The target is a DUF3052 domain-containing protein from Pseudomonadota, and the sequence shown may be one domain of it.

Target sequence: MNEKTVADKMFLRTAKSMLVLNGQVNPNVAAQMPAEIVKEGDGPFDVILMFCMHRKDLEHYFDIAKRKLGEKGSLWIAYLKQTASKATDINRDSINAYAKENGITGVAMISIDGDWSALRLKRIEI

The binder is a 63-residue minibinder, and its starting sequence is the first template: NKEEKEKEIMEEFIGLLNIENYSDDSPEEYLDSLKMTYNYYSEQYPELKEEFKKYYEAAKKLL

Co-folded model of the target and the binder:
Amino acid sequence: MNEKTVADKMFLRTAKSMLVLNGQVNPNVAAQMPAEIVKEGDGPFDVILMFCMHRKDLEHYFDIAKRKLGEKGSLWIAYLKQTASKATDINRDSINAYAKENGITGVAMISIDGDWSALRLKRIEI
Amino acid sequence: NKEEKEKEIMEEFIGLLNIENYSDDSPEEYLDSLKMTYNYYSEQYPELKEEFKKYYEAAKKLL
Repeated sequence: MNEKTVADKMFLRTAKSMLVLNGQVNPNVAAQMPAEIVKEGDGPFDVILMFCMHRKDLEHYFDIAKRKLGEKGSLWIAYLKQTASKATDINRDSINAYAKENGITGVAMISIDGDWSALRLKRIEI
Repeated sequence: NKEEKEKEIMEEFIGLLNIENYSDDSPEEYLDSLKMTYNYYSEQYPELKEEFKKYYEAAKKLL
């Protein structure tokens, strides 16, 4: 009886542009993103969703996302839940710590599905 | 206008506290998310802190 879609949990109804990074690791969730707002290019984007299984994914895609994220944009970092993971080298807390070192902080979490969660992040304002 | 901005901010805050966003997560992860959200919004919009606190405390009681 869950009424909320992943797109609803991510507040995508008001977004005009979105970038999906590393979506091939979770094609079912990537396919749920609204096709009309999913774009390519340099941005800036209202929303960026990046999927990370390992620390290397985080470090690689975070730099891309930070450059392309709009000033008021939301970054969503999707990661494997501890219950779903085969002991990945990242989790919510380590992702948030990394982002804070780079001027972006976690503001909320959602459950995407049984295996994946996402951390919502925003640029740190002075 | 200021009242409309504050309404939008409150609606976003309340939406992020919705327990349905966490249907597959543990209560501890939900509580951690509540704390993150409360801390961020209270710091960014200190004029609304008392309203945020009201909803934050109510959400914690569900645990």

Nobody has measured binding here; every structure and every effect described below comes from a structure prediction model.

The first variant is E20I+S33M, with one edit in the loop after helix 1 and one in helix 2. It seems that the pair, when placed in the template, is unfavorable to binding, at least as modelled. In the template, binder E20 lies against target K4, and binder S33 packs against target M109 and hydrogen-bonds to its backbone. The model settles on no reliable placement for either new side chain. Isoleucine gives up a negative charge near a lysine, and methionine cannot replace serine's hydrogen bond, so either loss may contribute. The template is unchanged.

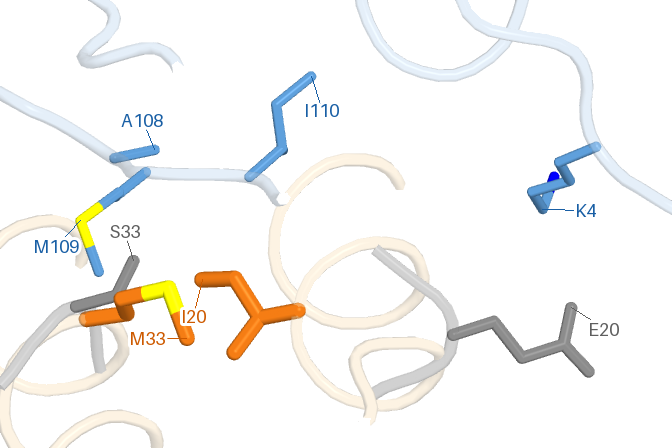
Close-up of E20I+S33M with target residues K4, A108, M109 and I110; old side chains are gray, new ones orange and target residues blue. Here and below, any dashes link polar atoms that lie close in one sampled model; only those that persist from model to model count as bonds in the text.

Next comes N21L+D25T, both in the binder's loop. The sequence containing N21L+D25T is predicted to bind the target more loosely. Template N21 hydrogen-bonds to target K4, packs against K9 and I110, and pairs backbone to backbone with S111, while D25 forms a salt bridge with K81. Neither replacement has a dependable modelled position. Both edits remove polar or charged groups that face lysines, which probably costs something, though the variant cannot say which edit matters more. The template stands.

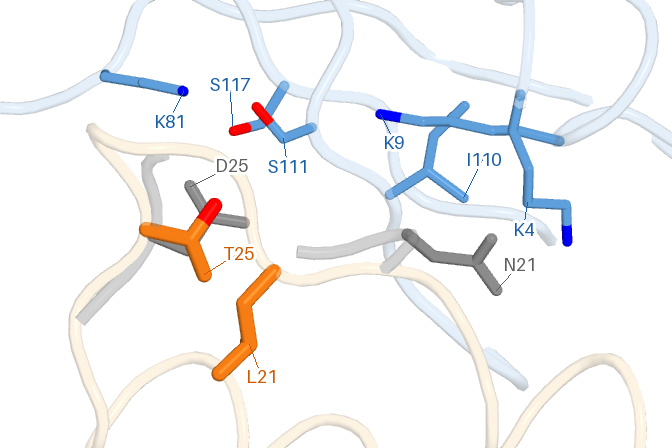
Close-up of N21L+D25T, laid onto the earlier design's pose, with target residues K4, K9, K81, I110, S111 and S117.

D24N+D25G strips two neighboring acids from the same loop. The target is expected to associate with this variant about as readily as with the template. Both aspartates start in salt bridges with target K81, and D24 also hydrogen-bonds to S111. Afterwards N24 reaches K81 through its own backbone and packs against D113, G25 makes only passing contact with K81 and S111, and binder Y22 loses its hydrogen bond to the backbone of M109. Losing this much without a clear penalty suggests that the K81 salt bridges contribute little in the model. The edits are not carried forward.

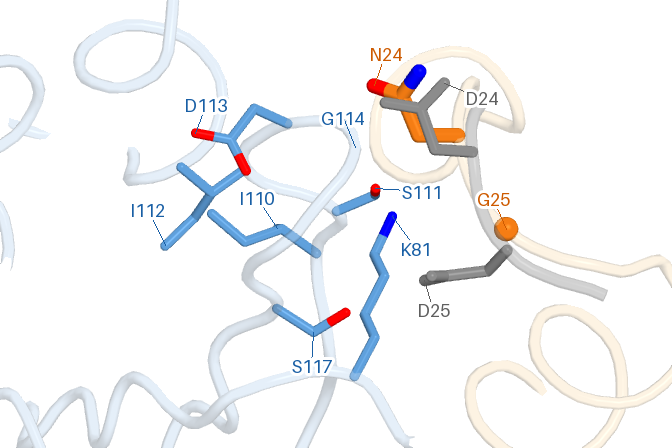
Close-up of D24N+D25G with target residues K81, I110, S111, I112, D113, G114 and S117.

E12K+N21H changes one residue in helix 1 and one in the loop. The pair is predicted to weaken binding severely. Template E12 forms a salt bridge with target R120, and N21 holds the contacts with K4, K9, I110 and S111 already described. The model commits to no position for K12 or H21. Lysine sets a positive charge opposite an arginine, so repulsion is a likely part of the problem, but the share owed to histidine is unknown. The template stays as it was.

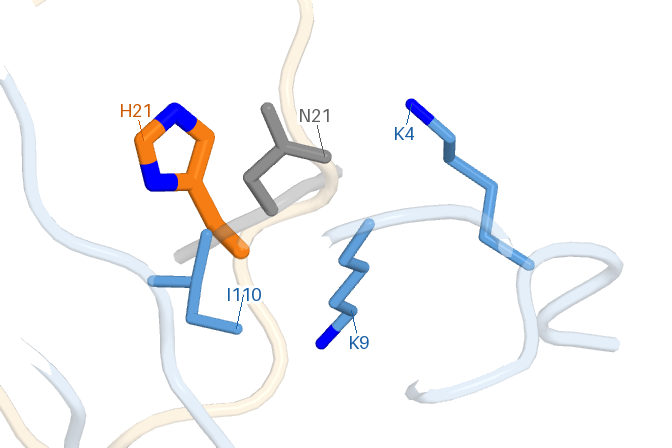
Close-up of N21H, laid onto the earlier design's pose, with target residues K4, K9 and I110.

N21D+T37V pairs another loop edit with one in helix 2. Of the two, the template and the N21D+T37V variant, the better predicted binder of the target is neither. D21 trades asparagine's contacts with K4 and S111 for a salt bridge with K9, and still packs against I110. T37 starts with two hydrogen bonds to target V107, one between backbones and one from its side chain; V37 has neither and packs against A108 instead. The whole pose shifts: E12 now touches F11, D24 packs against K81, and D25 leaves K81 for R92, while D32 loses its own salt bridge with R92 and D24 its hydrogen bond to S111. Gains and losses appear to offset each other. The template is kept.

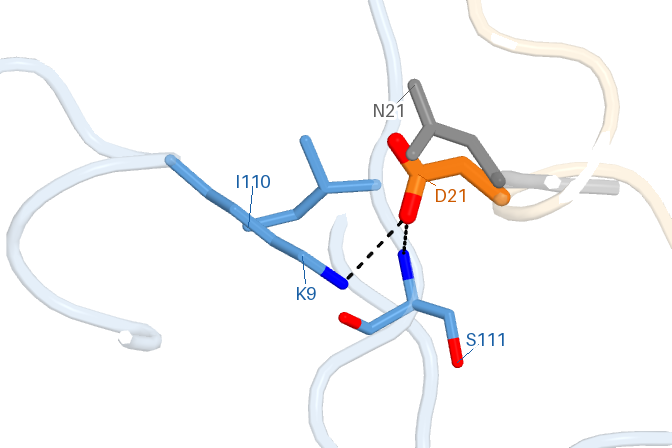
Close-up of N21D, with the old binder laid onto the new pose, and target residues K9, I110 and S111.

E12L+S33D returns to two positions seen above, in helix 1 and helix 2. It seems that these edits, when placed in the template, are strongly unfavorable to binding, as computed. E12 starts in its salt bridge with target R120, and S33 in its packing and hydrogen bond at M109. Neither L12 nor D33 receives a trustworthy placement. Leucine cannot pair with an arginine, and aspartate brings a charge next to the nonpolar M109; both may hurt, and nothing here separates them. The template does not change.

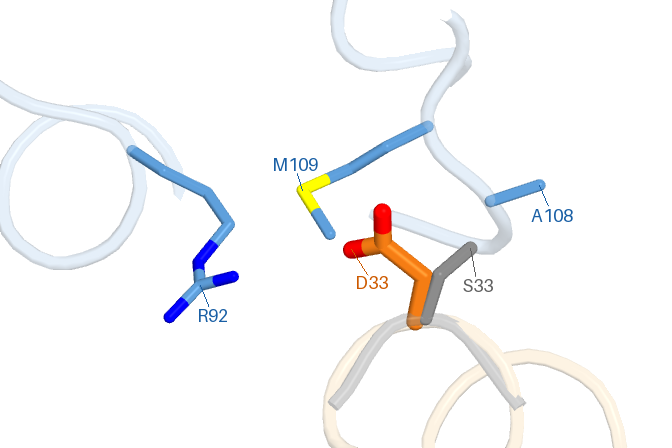
Close-up of S33D, laid onto the earlier design's pose, with target residues R92, A108 and M109.

Y22L+M36Q joins a loop edit to one in the middle of helix 2. The sequence containing Y22L+M36Q is predicted to bind the target more loosely. Y22 packs against target M109 and hydrogen-bonds to its backbone, and M36 packs against G106, V107 and L119. The new contacts cannot be read with confidence. Leucine lacks the hydroxyl of tyrosine, and glutamine puts a polar group where a nonpolar side chain sat, so each is a plausible source of the loss. The template remains in place.

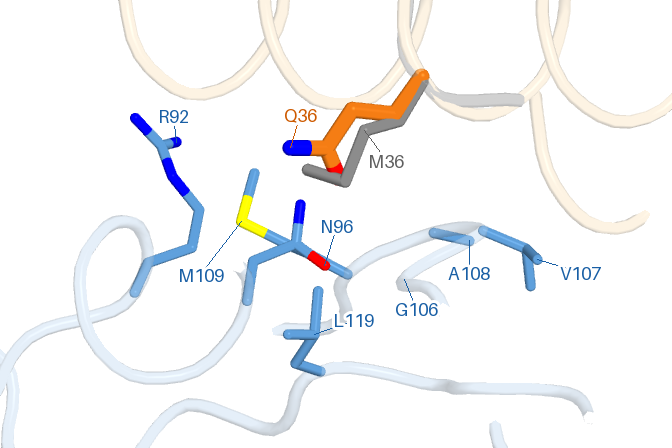
Close-up of M36Q, laid onto the earlier design's pose, with target residues R92, N96, G106, V107, A108, M109 and L119.

L16N+M36R makes two nonpolar positions polar, one in each helix. The target is modelled to associate less readily with this variant than with the template. L16 packs against target F11 and A108, and M36 covers G106, V107 and L119. The model is unsure where N16 and R36 go. Both edits place polarity against largely nonpolar surface, which probably explains at least part of the loss. The template is retained.

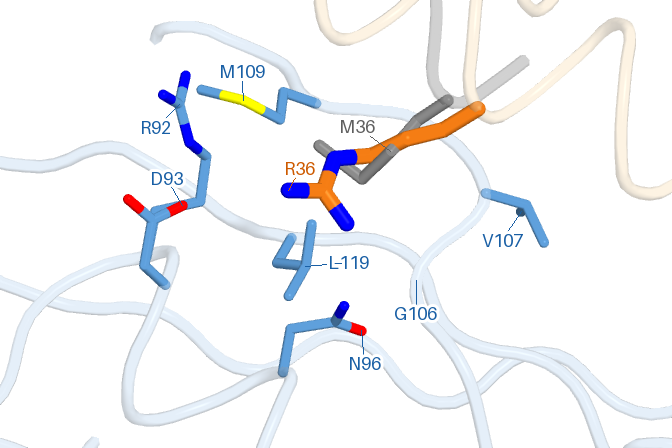
Close-up of M36R with target residues R92, D93, N96, G106, V107, M109 and L119.

S23P+T37F combines a loop edit with a second try at position 37 in helix 2. The pair is predicted to improve binding by a large margin. S23 only grazes target K9 and S111, and P23 has no lasting contact at all. F37 keeps the backbone-to-backbone hydrogen bond with V107 but loses the one threonine's side chain made. Elsewhere, E12 now packs against F11, Y40 hydrogen-bonds to the backbone of R123 and Y41 packs against K122, while N21 gives up its hydrogen bond to K4 and its packing on I110. The gains at the helices may outweigh the losses in the loop, but the contacts do not fully explain so large an effect or divide it between the edits. Both are carried forward, and this variant becomes the template.

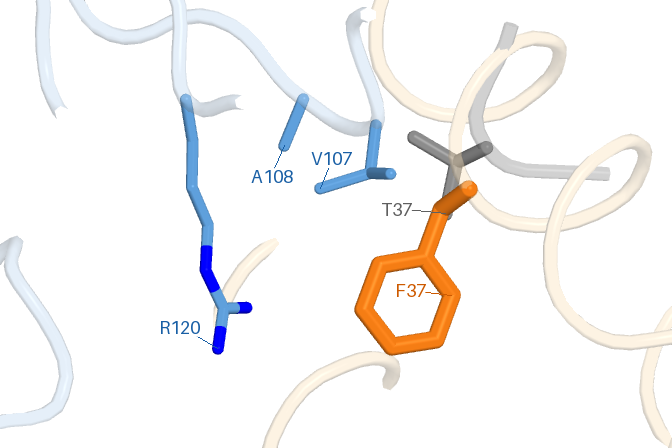
Close-up of T37F with target residues V107, A108 and R120.

E29D+M36Q places two edits in helix 2. Of the two, the template and the E29D+M36Q variant, the better predicted binder of the target is the template. E29 had only grazed target M109; D29 forms a salt bridge with R92. M36 now packs against G106, V107, M109 and L119, and Q36 keeps only the first two. The new salt bridge does not rescue the variant, and the lost nonpolar packing is the likelier cause. The template carries on without these edits.

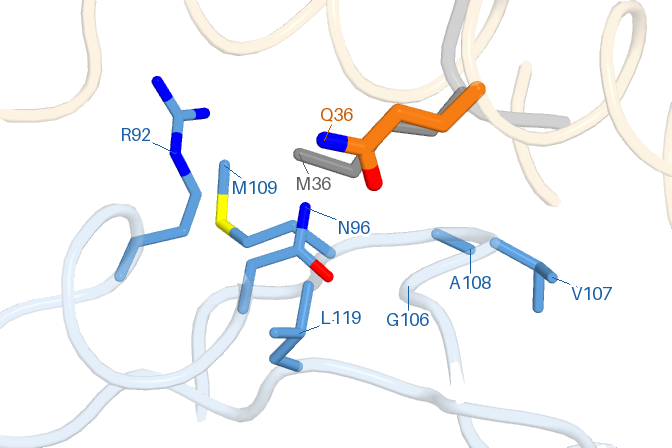
Close-up of M36Q with target residues R92, N96, G106, V107, A108, M109 and L119.

Y22W+D24L enlarges one loop residue and removes the charge from another. It seems that the pair, when placed in the template, is strongly unfavorable to binding, according to the model. In this template Y22 packs against target I110 and D24 only brushes S111, so little obvious contact is at stake. W22 and L24 have no clear modelled position. The bulk of tryptophan may not fit, but the contacts leave the size of the loss unexplained. The template is untouched.

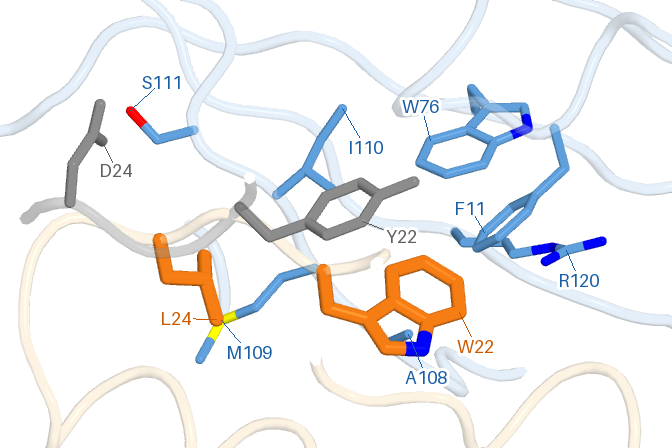
Close-up of Y22W+D24L with target residues F11, W76, A108, M109, I110, S111 and R120.

Y22N+D25Q makes both loop positions polar and uncharged. The sequence containing Y22N+D25Q is predicted to bind the target more tightly. Y22 had packed against target I110, and D25 had lightly touched K81, S111 and S117. N22 keeps I110 and adds a hydrogen bond to the backbone of S111; Q25 hydrogen-bonds to the backbone of M109; and S33 now packs against A108 too. Side chains able to hydrogen-bond seem to suit the exposed backbone here, though the edits were not tested apart. Both join the template.

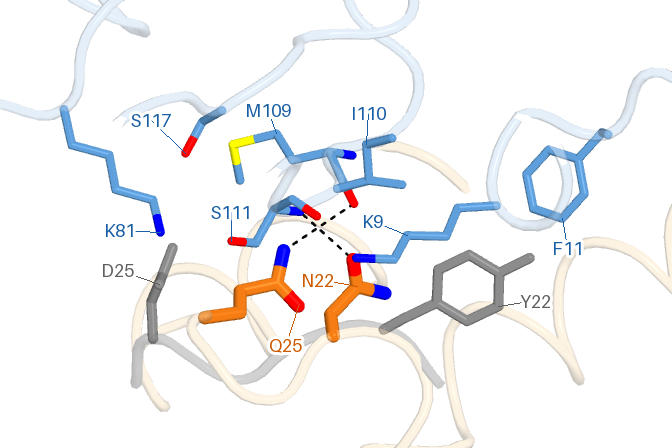
Close-up of Y22N+D25Q with target residues K9, F11, K81, M109, I110, S111 and S117.

E11K+Y41F takes one edit in helix 1 and one in helix 2. The target is expected to associate far less readily with this variant than with the template. E11 forms a salt bridge with target R13, and Y41 packs against K122. Neither K11 nor F41 can be placed reliably. Phenylalanine keeps the aromatic ring, whereas lysine reverses a charge opposite an arginine, so E11K is the likelier culprit, without proof. The template is unaltered.

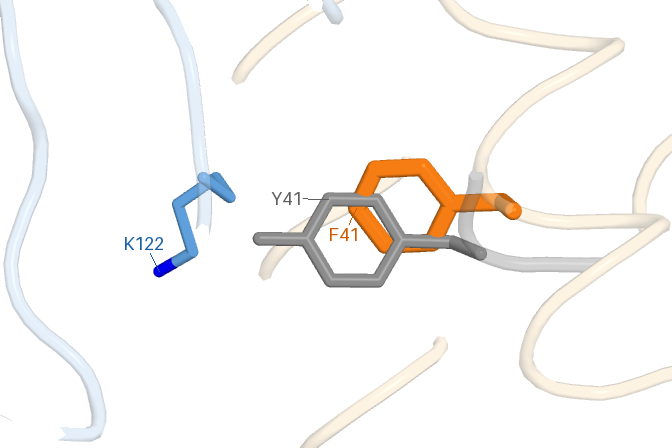
Close-up of Y41F with target residue K122.

L16Y+P23E revisits helix 1 and the loop. The pair is predicted to weaken binding severely. L16 packs against target F11 and A108, while P23 only skims E3. The modelled positions of Y16 and E23 are too uncertain to interpret. Tyrosine is larger and more polar than leucine, and glutamate adds a negative charge near another one; either could contribute. The template holds.

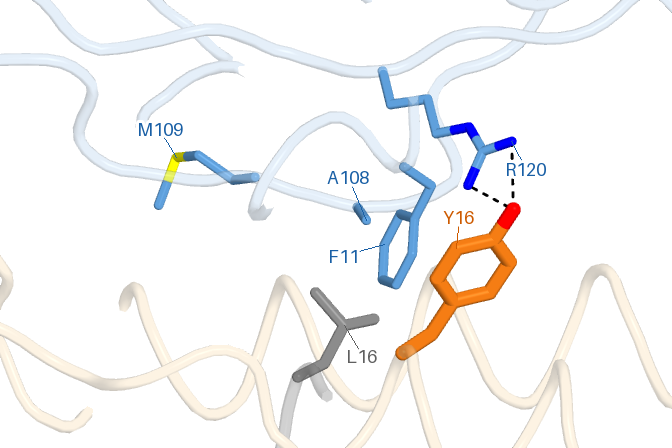
Close-up of L16Y with target residues F11, A108, M109 and R120.

E28Q+M36L makes two edits in helix 2. Of the two, the template and the E28Q+M36L variant, the better predicted binder of the target is neither. Residue 28 has no lasting target contact before or after. M36 packs against target R92, G106, V107, M109 and L119; L36 keeps G106, V107 and M109, and binder E29 gains a salt bridge with R92. Leucine is also nonpolar, which may be why it is tolerated. The edits are left out of the template.

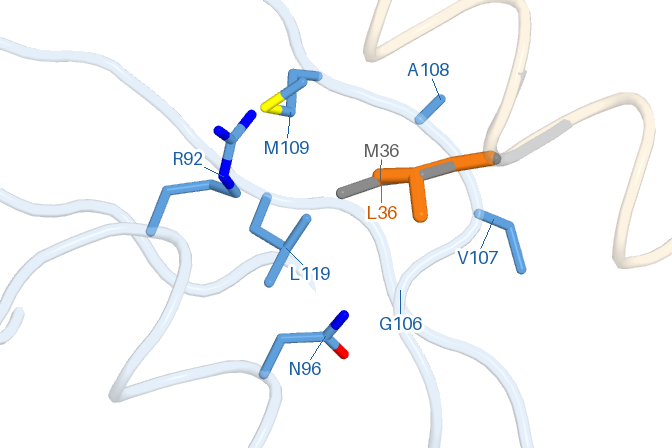
Close-up of M36L with target residues R92, N96, G106, V107, A108, M109 and L119.

E8S+F37Y changes one residue in each helix. It seems that these edits, when placed in the template, are strongly unfavorable to binding, again as computed. E8 hydrogen-bonds to target T14, and F37 pairs backbone to backbone with V107. Neither S8 nor Y37 has a well-defined modelled position. Serine is shorter and uncharged, and tyrosine adds a polar hydroxyl; the variant does not show which change does the damage. The template stays.

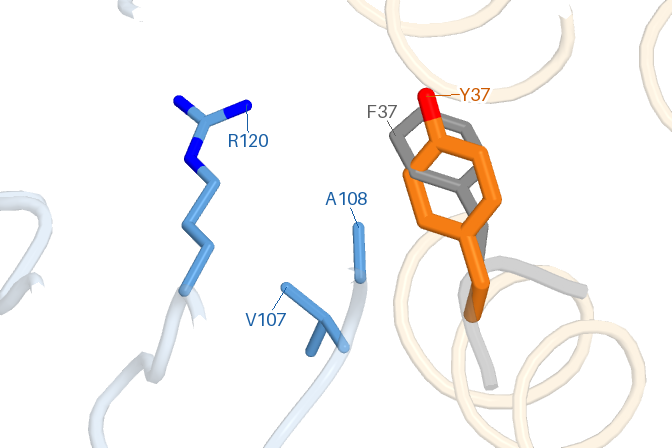
Close-up of F37Y with target residues V107, A108 and R120.

The best design overall is therefore the start plus S23P+T37F and Y22N+D25Q, predicted to bind far better than the start: NKEEKEKEIMEEFIGLLNIENNPDQSPEEYLDSLKMFYNYYSEQYPELKEEFKKYYEAAKKLL

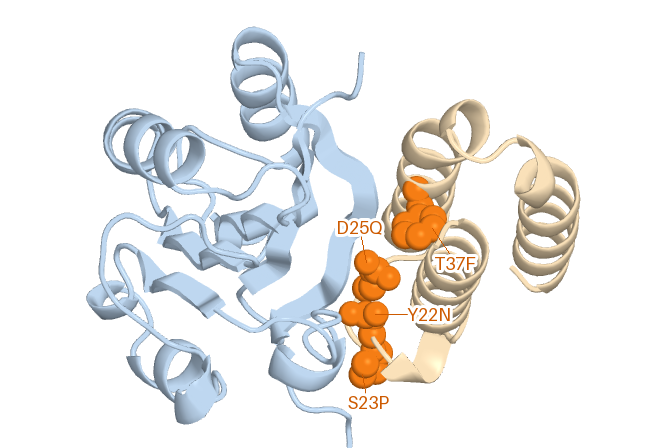
The whole final complex, with the target pale blue, the binder pale orange and the side chains that differ from the start as orange spheres.

What the predictions favor is a binder that lays helix 2 and the loop along the target's strand from T105 to S111, with helix 1 covering F11 and A108. Nearly every edit was tried in company, so most of these lessons are leanings.

Position 36 gives the steadiest signal. It faces G106, V107, M109 and L119 and favors a nonpolar side chain: methionine and leucine do equally well, while every variant with glutamine or arginine there does worse. Position 16, against F11 and A108, favors leucine over asparagine or tyrosine. Position 33, at M109, favors the small, polar serine over methionine or aspartate.

In helix 1, acids suit the target's arginines. E12 faces R120 and E11 faces R13, and the variants with lysine at either position, or leucine at 12, are all predicted to be much worse. Position 37 favors phenylalanine, but its gain arrived with S23P and its loss, as tyrosine, with E8S.

The loop is more forgiving. Asparagine at 22 and glutamine at 25 look best, reaching backbone at S111 and M109, whereas leucine or tryptophan at 22 appears in losing variants. Salt bridges to K81 seem dispensable. At 21, asparagine or aspartate is a safer choice than leucine or histidine. D32, which pairs with R92, and Y40, which packs against T105, V107 and K122, were never edited; keeping them is prudent but untested.

Above all, avoid positive charge facing R13 or R120, and polar side chains over the nonpolar patch beneath positions 16 and 36.